The surface this antibody Fv covers is a stretch of helix and loop on a bacterial helix-turn-helix transcriptional regulator, where nonpolar side chains lie beside charged and polar ones. Nothing here comes from experiment: the structures and the effects on binding are all predicted by computation.

Target sequence: MVNISKLKGIIVEKGYTQEALASEIGIDKSTFYRKIKNGGSFSIGEANAIVRAINLTRDEAVSIFFAETVA

Starting design: VH: QVQLVQSGAEVKKPGSSVKVSCKASGGTSSNYNISWVRQAPGQGLEYLGEVNIKHGRANYNKKFKGRVTITADKSTSTAYMELSSLRSEDTAVYYCARSDPDSGFDLFSIKYWGQGTMVTVSS VL: DVVMTQSPLSLPVTLGQPASISCRSSQSLVVAPDITFLNWFQQRPGQSPRRLIYKASNRDSGVPDRFSGSGSGTDFTLKISRVEAEDVGVYYCMQSLRNPLTFGQGTKLEIK

Co-folded model of the target and the binder:
Amino acid sequence: MVNISKLKGIIVEKGYTQEALASEIGIDKSTFYRKIKNGGSFSIGEANAIVRAINLTRDEAVSIFFAETVA
Amino acid sequence: QVQLVQSGAEVKKPGSSVKVSCKASGGTSSNYNISWVRQAPGQGLEYLGEVNIKHGRANYNKKFKGRVTITADKSTSTAYMELSSLRSEDTAVYYCARSDPDSGFDLFSIKYWGQGTMVTVSS
Amino acid sequence: DVVMTQSPLSLPVTLGQPASISCRSSQSLVVAPDITFLNWFQQRPGQSPRRLIYKASNRDSGVPDRFSGSGSGTDFTLKISRVEAEDVGVYYCMQSLRNPLTFGQGTKLEIK
């Protein structure tokens, strides 16, 4: 489960636009926006690319991309 | 092929600082993390922290709060770990280790290890 | 911190016999059906650690198929189907889900 609100917030905090981030990870803008609107429907490869592109920490990445994973 | 080469052994007095370097080479990625892990003689492995080589952002094990500083020089692909206020219990082999961003979700794991740097703290 | 607990800590094994090492985490390391942040390392005497297994069950390239990893949630196992002389060393599990990264205490495998 992806925490979309936190993802959007941290993109802005890191100085990116969604368009710039989409370009950096190699997907078009409309696809990126659709994935955001669809509850963060990123593949694992896309999530890893986002983590690298905006330099997320381990804790940030887990809280965003694995938000509802509990023991 | 990925290689990590660390600086040479150090002998230090209590209260001083040590700075260990780790030069990464090889592989196809320019965006990866370098982690620092130590091993006291006859003991297990202990994580100190990590730095992203491209962006220079570090993250630390809070147990070393205020004593460890981890930095990166992107132009030379070199990470540095500095440990201050040294004590005899800091005597250990210090390893750097690198993630493998090319193997999918392995971004948060460590795969490649340096040869280790022995740091001896004695009075 | 996620606590990683290995057993046994000392494992004498006869050549050619199977070996099994247990690792338990204080919290679940599974984030999706095929994504588990559990890793196994081998450290031969006098050498740096070498990764054997990632994502609980995936062997790294060049790791013999006599090594296998399995487990669920908080309970994980490394198995060696037929121990060889070159397998002597210390084996560590490590979780990579939470900061700080944490290791088990290590299991020293010896030939008896």
């Amino acid at each position: 489960m992806v925490n979309i609100s936190k993802l959007k917030g941290i993109i802005v905090e890191k100085g990116y636009t969604q368009e710039a981030l989409a370009s950096e990870i190699g997907i078009d803008k409309s696809t990126f926006y659709r994935k955001i609107k669809n509850g963060g429907s990123f593949s694992i490869g896309e999530a890893n690319a986002i983590v690298r592109a905006i330099n997320l920490t381990r804790d940030e990445a887990v809280s965003i991309f694995f938000a509802e994973t509990v023991a | 092929q990925v290689q990590l080469v660390q600086s040479g052994a150090e002998v230090k007095k209590p209260g001083s600082s040590v700075k260990v370097s780790c030069k990464a080479s090889g592989g196809t990625s320019s965006n990866y993390n370098i982690s620092w892990v130590r091993q006291a003689p006859g003991q297990g492995l202990e994580y100190l922290g990590e730095v992203n080589i491209k962006h220079g952002r570090a993250n630390y094990n809070k147990k070393f709060k205020g004593r460890v500083t981890i930095t990166a020089d992107k132009s030379t692909s070199t990470a540095y770990m500095e440990l201050s206020s040294l004590r005899s219990e800091d005597t250990a082999v210090y390893y750097c280790a690198r993630s493998d961003p090319d193997s999918g979700f392995d971004l948060f794991s460590i795969k490649y290890w340096g040869q280790g740097t022995m740091v001896t703290v004695s009075s | 911190d996620v606590v990683m607990t290995q057993s046994p800590l000392s494992l004498p094994v006869t050549l050619g016999q199977p070996a099994s090492i247990s690792c338990r985490s204080s919290q679940s390391l599974v984030v999706a059906p095929d994504i588990t942040f559990l890793n196994w390392f081998q450290q031969r005497p006098g050498q740096s650690p070498r990764r054997l297994i990632y994502k609980a069950s995936n062997r790294d390239s060049g790791v013999p198929d006599r090594f296998s990893g399995s487990g669920s949630g908080t309970d994980f196992t490394l198995k060696i189907s037929r121990v060889e002389a070159e397998d002597v060393g210390v084996y560590y599990c490590m979780q990579s889900l939470r900061n700080p990264l944490t290791f088990g205490q290590g299991t020293k495998l010896e030939i008896k």

Binder residues carry H: for the heavy chain or L: for the light chain, and target residues have no prefix. Numbering runs sequentially along each chain. At the start, H:Phe105, H:Leu107 and H:Phe108 of CDR-H3 rest on a patch that includes Ile44, Val51, Ala61 and Phe66. CDR-H1 and CDR-H2 reach Arg52, H:Glu50 pairs with Arg58, and the light chain covers Arg58, Val62 and Phe66. Each trial makes a substitution in the template, meaning the best design so far, and is compared with it.

Trial 1 makes L:Asn99Asp in CDR-L3, where the asparagine only grazes Arg58 and Asp59. The variant ranks better and becomes the template. The aspartate lies against Arg58 in a salt bridge, and H:His55 gains a hydrogen bond to the Ala53 backbone. Closer polar contact probably outweighs the like charge of nearby Asp59.

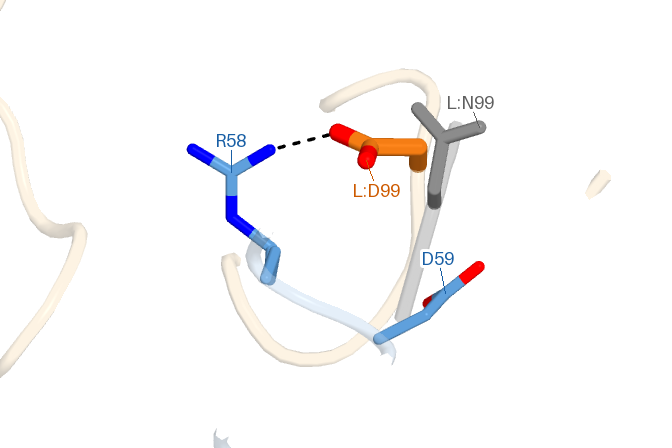
L:Asn99Asp is shown beside Arg58 and Asp59, with the old side chain gray, the new one orange and target residues blue. Only one of the repeated predictions is pictured each time, with dashes for its possible hydrogen bonds; a bond that most other predictions lack is treated as absent in the text.

Trial 2, L:Ser96Asn, changes a CDR-L3 serine whose backbone hydrogen-bonds to Arg58. The ranking is about the same, so the template stays. Asparagine merely brushes Arg58, and H:Asn52 loses contact with Asn55, which suggests that neither interaction is decisive.

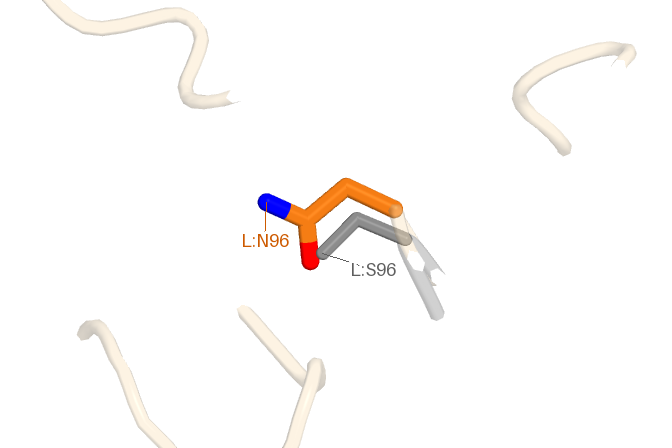
L:Ser96Asn has no target residue near enough to draw.

In trial 3, L:Arg98Glu reverses the charge of a CDR-L3 residue in faint contact with Arg58 and Asp59. This design is expected to be a weaker binder and is dropped. Glutamate touches the same pair just as lightly, and H:Asn33 gains a hydrogen bond to Arg52, so the contacts do not explain the decline.

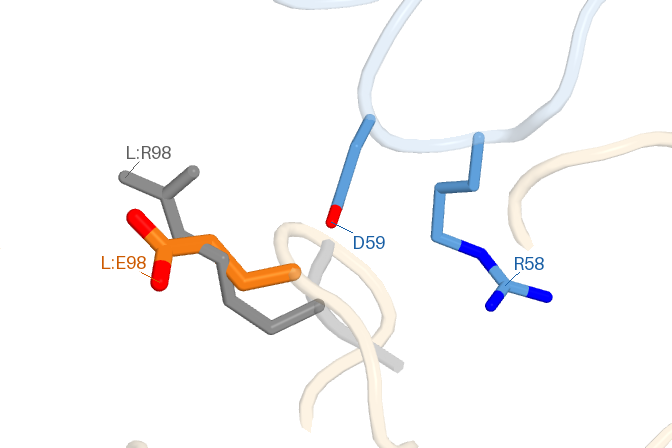
L:Arg98Glu appears with Arg58 and Asp59.

Trial 4 moves to CDR-H3 with H:Leu107Pro. The leucine rests on Asn48, and its backbone hydrogen-bonds to Arg52. Proline ranks worse. It touches Val51 in place of those partners, while H:Phe105 picks up Asn48 and Val51 and L:Phe37 loses Phe66. The compact ring probably cannot match leucine's reach, and it also constrains the backbone.

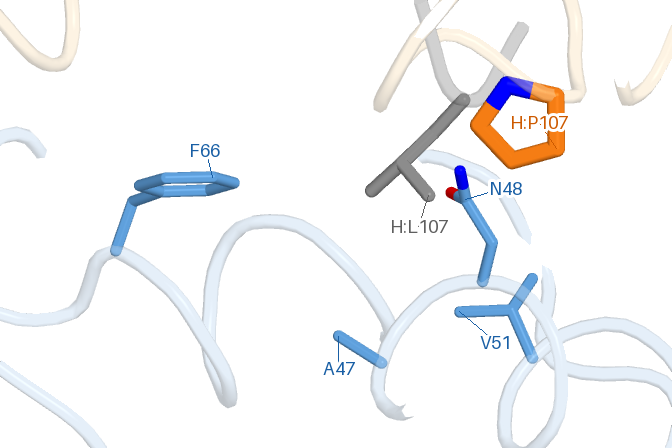
H:Leu107Pro is drawn among Ala47, Asn48, Val51 and Phe66.

Trial 5 tests H:Asn31Ser in CDR-H1, where asparagine lies against Arg52 and hydrogen-bonds to its backbone. The variant ranks level with the template and is not kept. Serine bonds to Arg52 through both side chain and backbone. Elsewhere, H:Phe105 and H:Asp106 gain contacts, while H:His55 loses its hydrogen bonds and H:Leu107 leaves Asn48. These shifts may roughly cancel.

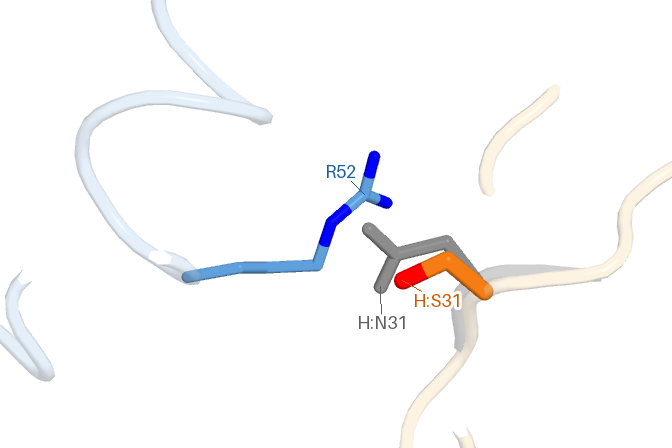
H:Asn31Ser is shown with Arg52, the old binder superimposed on the new pose.

In trial 6, H:Pro101Asp replaces a CDR-H3 proline that just reaches Arg52. Predicted binding is essentially unchanged, and proline stays. The aspartate finds no lasting partner on the target, although H:Arg57 gains a salt bridge to Glu60. This position appears peripheral.

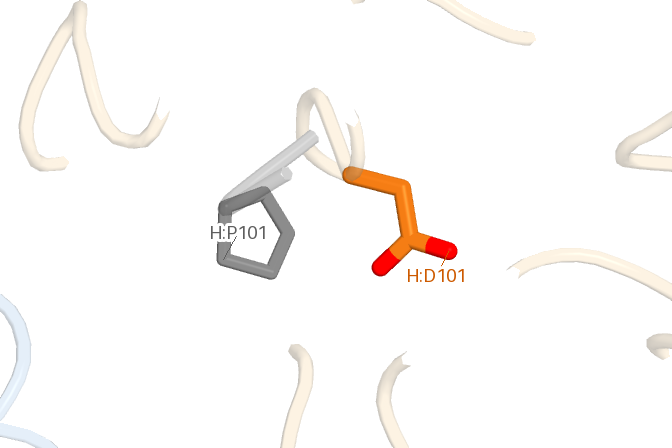
H:Pro101Asp is shown with the old binder overlaid on the new pose and no target residue in drawing range.

Trial 7, L:Val31Leu, enlarges a CDR-L1 side chain that sits against Phe66. The result ranks worse. Leucine reaches Val62 as well as Phe66, and H:Phe105 gains Asn48, but L:Leu97 loses its own contact with Val62. The larger residue may be displacing a useful neighbor.

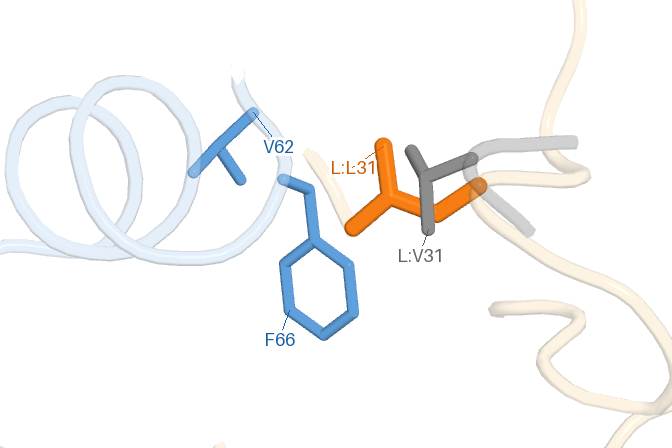
L:Val31Leu appears beside Val62 and Phe66.

Trial 8 makes L:Asp99Ile, replacing the aspartate that pairs with Arg58 near Asp59. A far weaker binder is expected. The variant cannot be placed reliably on the target, so its contacts are unknown. A plausible cause is that a branched nonpolar side chain offers no hydrogen bonds to this charged patch.

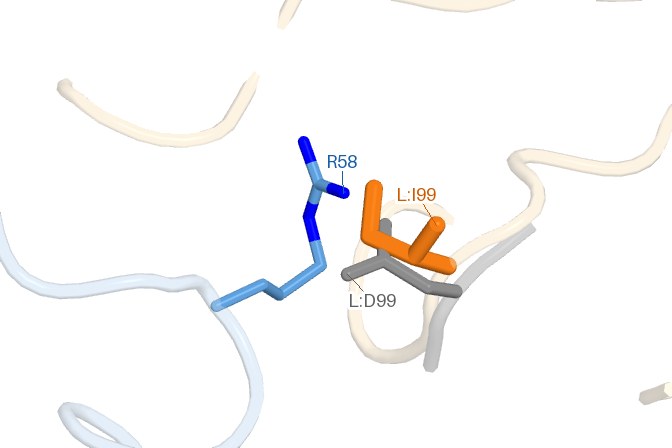
L:Asp99Ile is drawn with Arg58, the variant superimposed on the earlier design's pose.

In trial 9, L:Leu97Asp alters the CDR-L3 leucine that covers Val62. It ranks far worse, and no trustworthy binding arrangement emerges. Burying a carboxylate against valine would strip away its water without supplying a polar partner, which may account for the result.

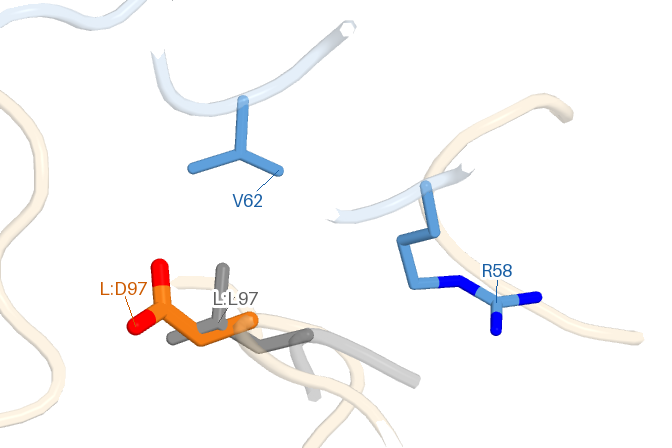
L:Leu97Asp is shown with Arg58 and Val62.

Trial 10 introduces H:Asp100Ser at a CDR-H3 position with no persistent target contact. The variant is expected to be a stronger binder and takes over as template. Serine only skims Arg52, while L:Ile35 loses Ile44 and L:Phe37 loses Phe66. These contacts do not explain the gain; a small neutral residue may suit the loop's conformation better.

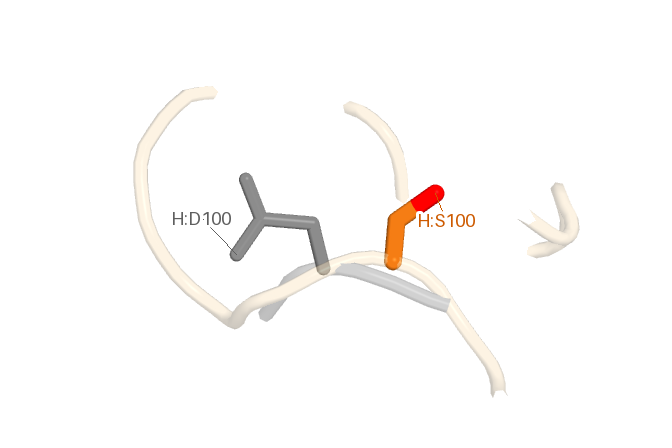
H:Asp100Ser is shown with no target residue close enough to include.

Trial 11, H:His55Phe, concerns a CDR-H2 histidine that touches Asn55 and hydrogen-bonds to the backbones of Arg52 and Ala53. Phenylalanine ranks worse. It lies against the same residues without the hydrogen bonds, and H:Phe105 loses Ile44. The exposed backbone at this helix end seems to prefer a polar partner.

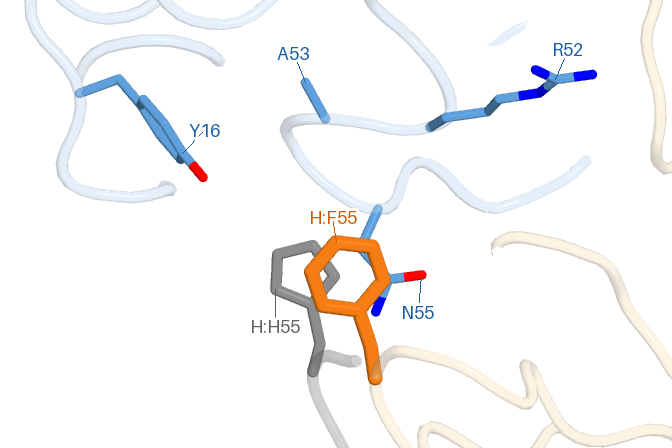
H:His55Phe is drawn among Tyr16, Arg52, Ala53 and Asn55.

In trial 12, L:Ile35Pro replaces a CDR-L1 isoleucine now resting on Phe66. The ranking hardly moves, and the template is retained. Proline has no steady hold on the target, but L:Asp99 gains contact with Asp59 and hydrogen bonds to the Arg58 and Asp59 backbones, perhaps compensating.

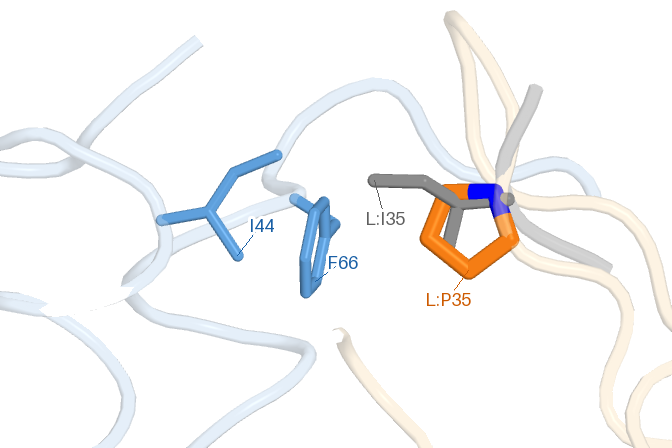
L:Ile35Pro appears with Ile44 and Phe66.

Trial 13 makes L:Pro100Leu in CDR-L3, where the proline has no regular partner on the target. This variant ranks better and is carried forward. Leucine has no such partner either, but neighboring L:Asp99 trades its Arg58 salt bridge for a hydrogen bond to Thr57. H:Phe105 also gains Val51, and L:Ala32 gains Phe66. Removing proline's backbone constraint may let the interface settle differently.

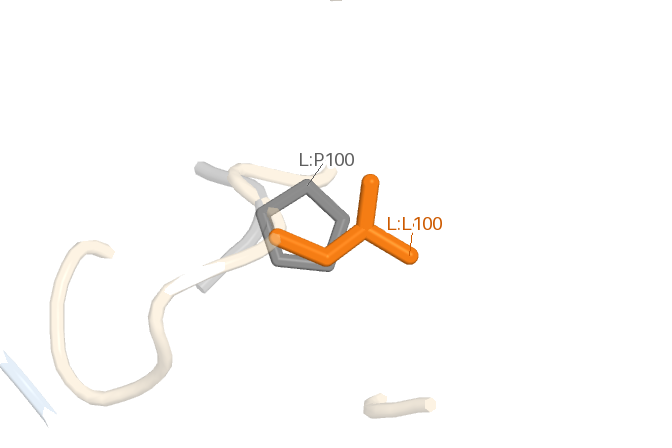
L:Pro100Leu has no target residue within drawing distance.

Trial 14, H:Asn31Val, revisits the asparagine that touches Arg52 and bonds to its backbone. The prediction is a weaker binder. Valine holds Arg52 only through its own backbone, though H:Asn52 gains a hydrogen bond to Asn55. Since serine is tolerated here, a side chain capable of hydrogen bonding seems to be what counts.

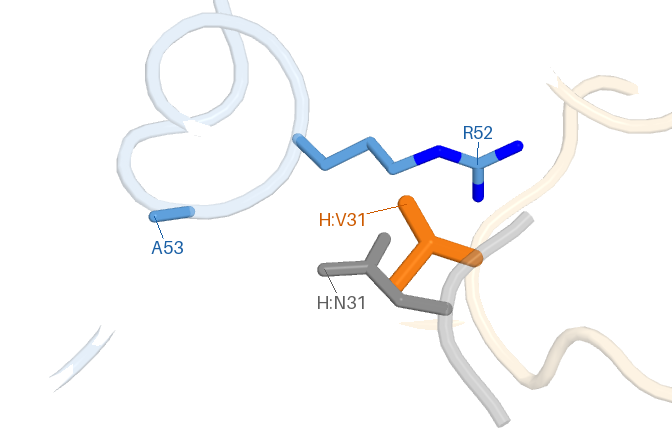
H:Asn31Val is shown beside Arg52 and Ala53.

Trial 15 restores a starting residue with L:Asp99Asn. In the current template, the aspartate hydrogen-bonds to Thr57 and the Arg58 and Asp59 backbones, while lying against the like-charged Asp59. The designs rank about equally, so aspartate remains. Asparagine keeps the backbone bonds and bonds to Asp59 in place of Thr57, with some rearrangement around H:Phe105. With the salt bridge already absent, polarity apparently matters more than charge. Comparison with trial 1 shows that a substitution's value can depend on its template.

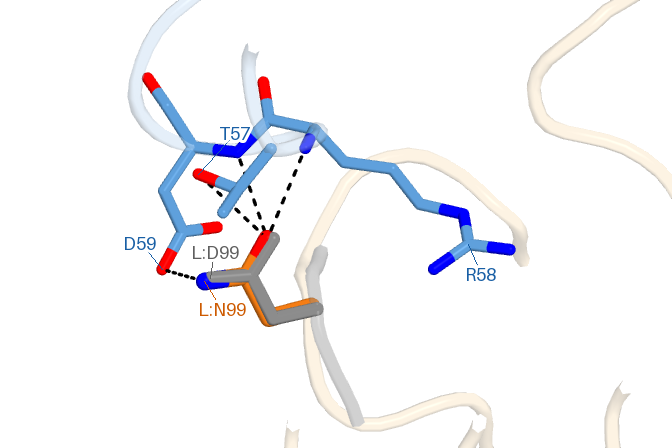
L:Asp99Asn is drawn with Thr57, Arg58 and Asp59.

In trial 16, H:Leu107Gly removes a side chain that now lies across Asn48, Val51 and Arg52. The variant ranks worse. Glycine makes no lasting contact, and L:Ala32 loses Phe66. Together with the proline result, this suggests that leucine's nonpolar bulk is useful against the helix.

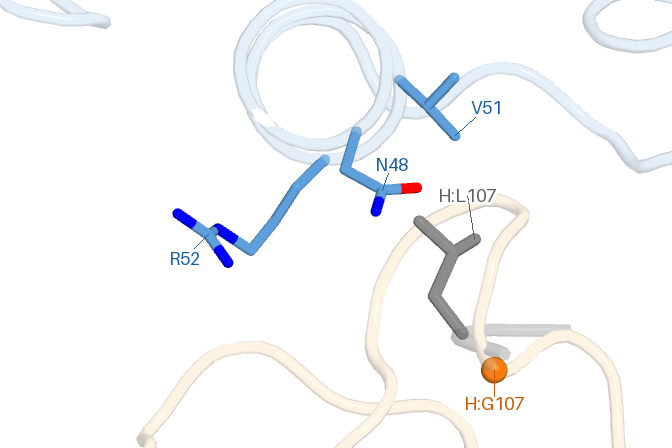
H:Leu107Gly appears with Asn48, Val51 and Arg52.

Trial 17, H:Phe105Tyr, adds a hydroxyl to the ring nestled among Ile44, Ala47, Asn48, Val51 and Phe66. Tyrosine is expected to give a weaker binder. It retains only Ile44 and Phe66, probably because the hydroxyl fits poorly in this largely nonpolar site and shifts the ring.

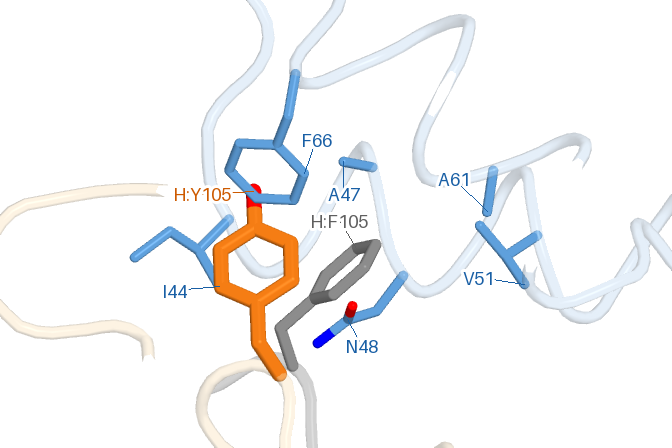
H:Phe105Tyr is shown among Ile44, Ala47, Asn48, Val51, Ala61 and Phe66.

Trial 18 makes H:Ser100Asp, returning the serine that skims Arg52 to its starting identity. It ranks worse, and serine stays. Aspartate again has no stable target contact, while L:Ile35 regains Ile44 and L:Ala32 loses Phe66. The result agrees with trial 10 and again points to an indirect effect.

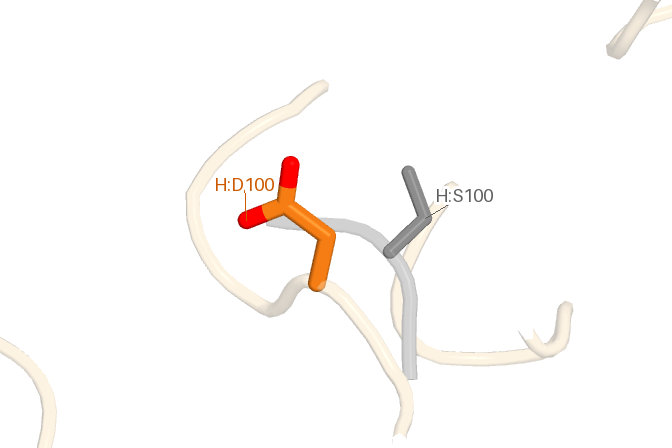
H:Ser100Asp is shown without target residues, none being close enough to draw.

The best design overall is the template from trial 13, which carries L:Asn99Asp, H:Asp100Ser and L:Pro100Leu. It ranks far better than the start, and its interface is predicted with confidence.

Final design: VH: QVQLVQSGAEVKKPGSSVKVSCKASGGTSSNYNISWVRQAPGQGLEYLGEVNIKHGRANYNKKFKGRVTITADKSTSTAYMELSSLRSEDTAVYYCARSSPDSGFDLFSIKYWGQGTMVTVSS VL: DVVMTQSPLSLPVTLGQPASISCRSSQSLVVAPDITFLNWFQQRPGQSPRRLIYKASNRDSGVPDRFSGSGSGTDFTLKISRVEAEDVGVYYCMQSLRDLLTFGQGTKLEIK

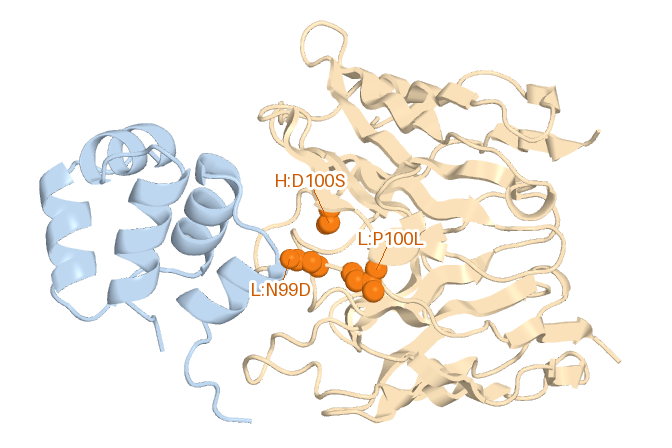
The whole final complex has the target in pale blue, the binder in pale orange and the side chains that differ from the start as orange spheres.

For this target, the predictions favor a closely fitted nonpolar core: phenylalanine at H:105 against Ile44, Ala47, Val51 and Phe66, leucine at H:107 across Asn48, Val51 and Arg52, leucine at L:97 on Val62, and a compact valine at L:31 on Phe66. H:Phe108 and H:Glu50 both engage Arg58 in the model, although no trial tests them.

Around that core they favor hydrogen-bonding side chains: asparagine or serine at H:31 for Arg52, histidine at H:55 for the backbone at Ala53, and aspartate or asparagine at L:99 for the stretch from Thr57 to Asp59. Serine at H:100 and leucine at L:100 are preferred despite little or no direct contact.

The predictions argue most strongly against aspartate at L:97 and isoleucine at L:99. They also disfavor nonpolar replacements at H:31 and H:55, enlarging L:Val31, adding a hydroxyl to H:Phe105, proline or glycine at H:107, and acidic residues at L:98 and H:100.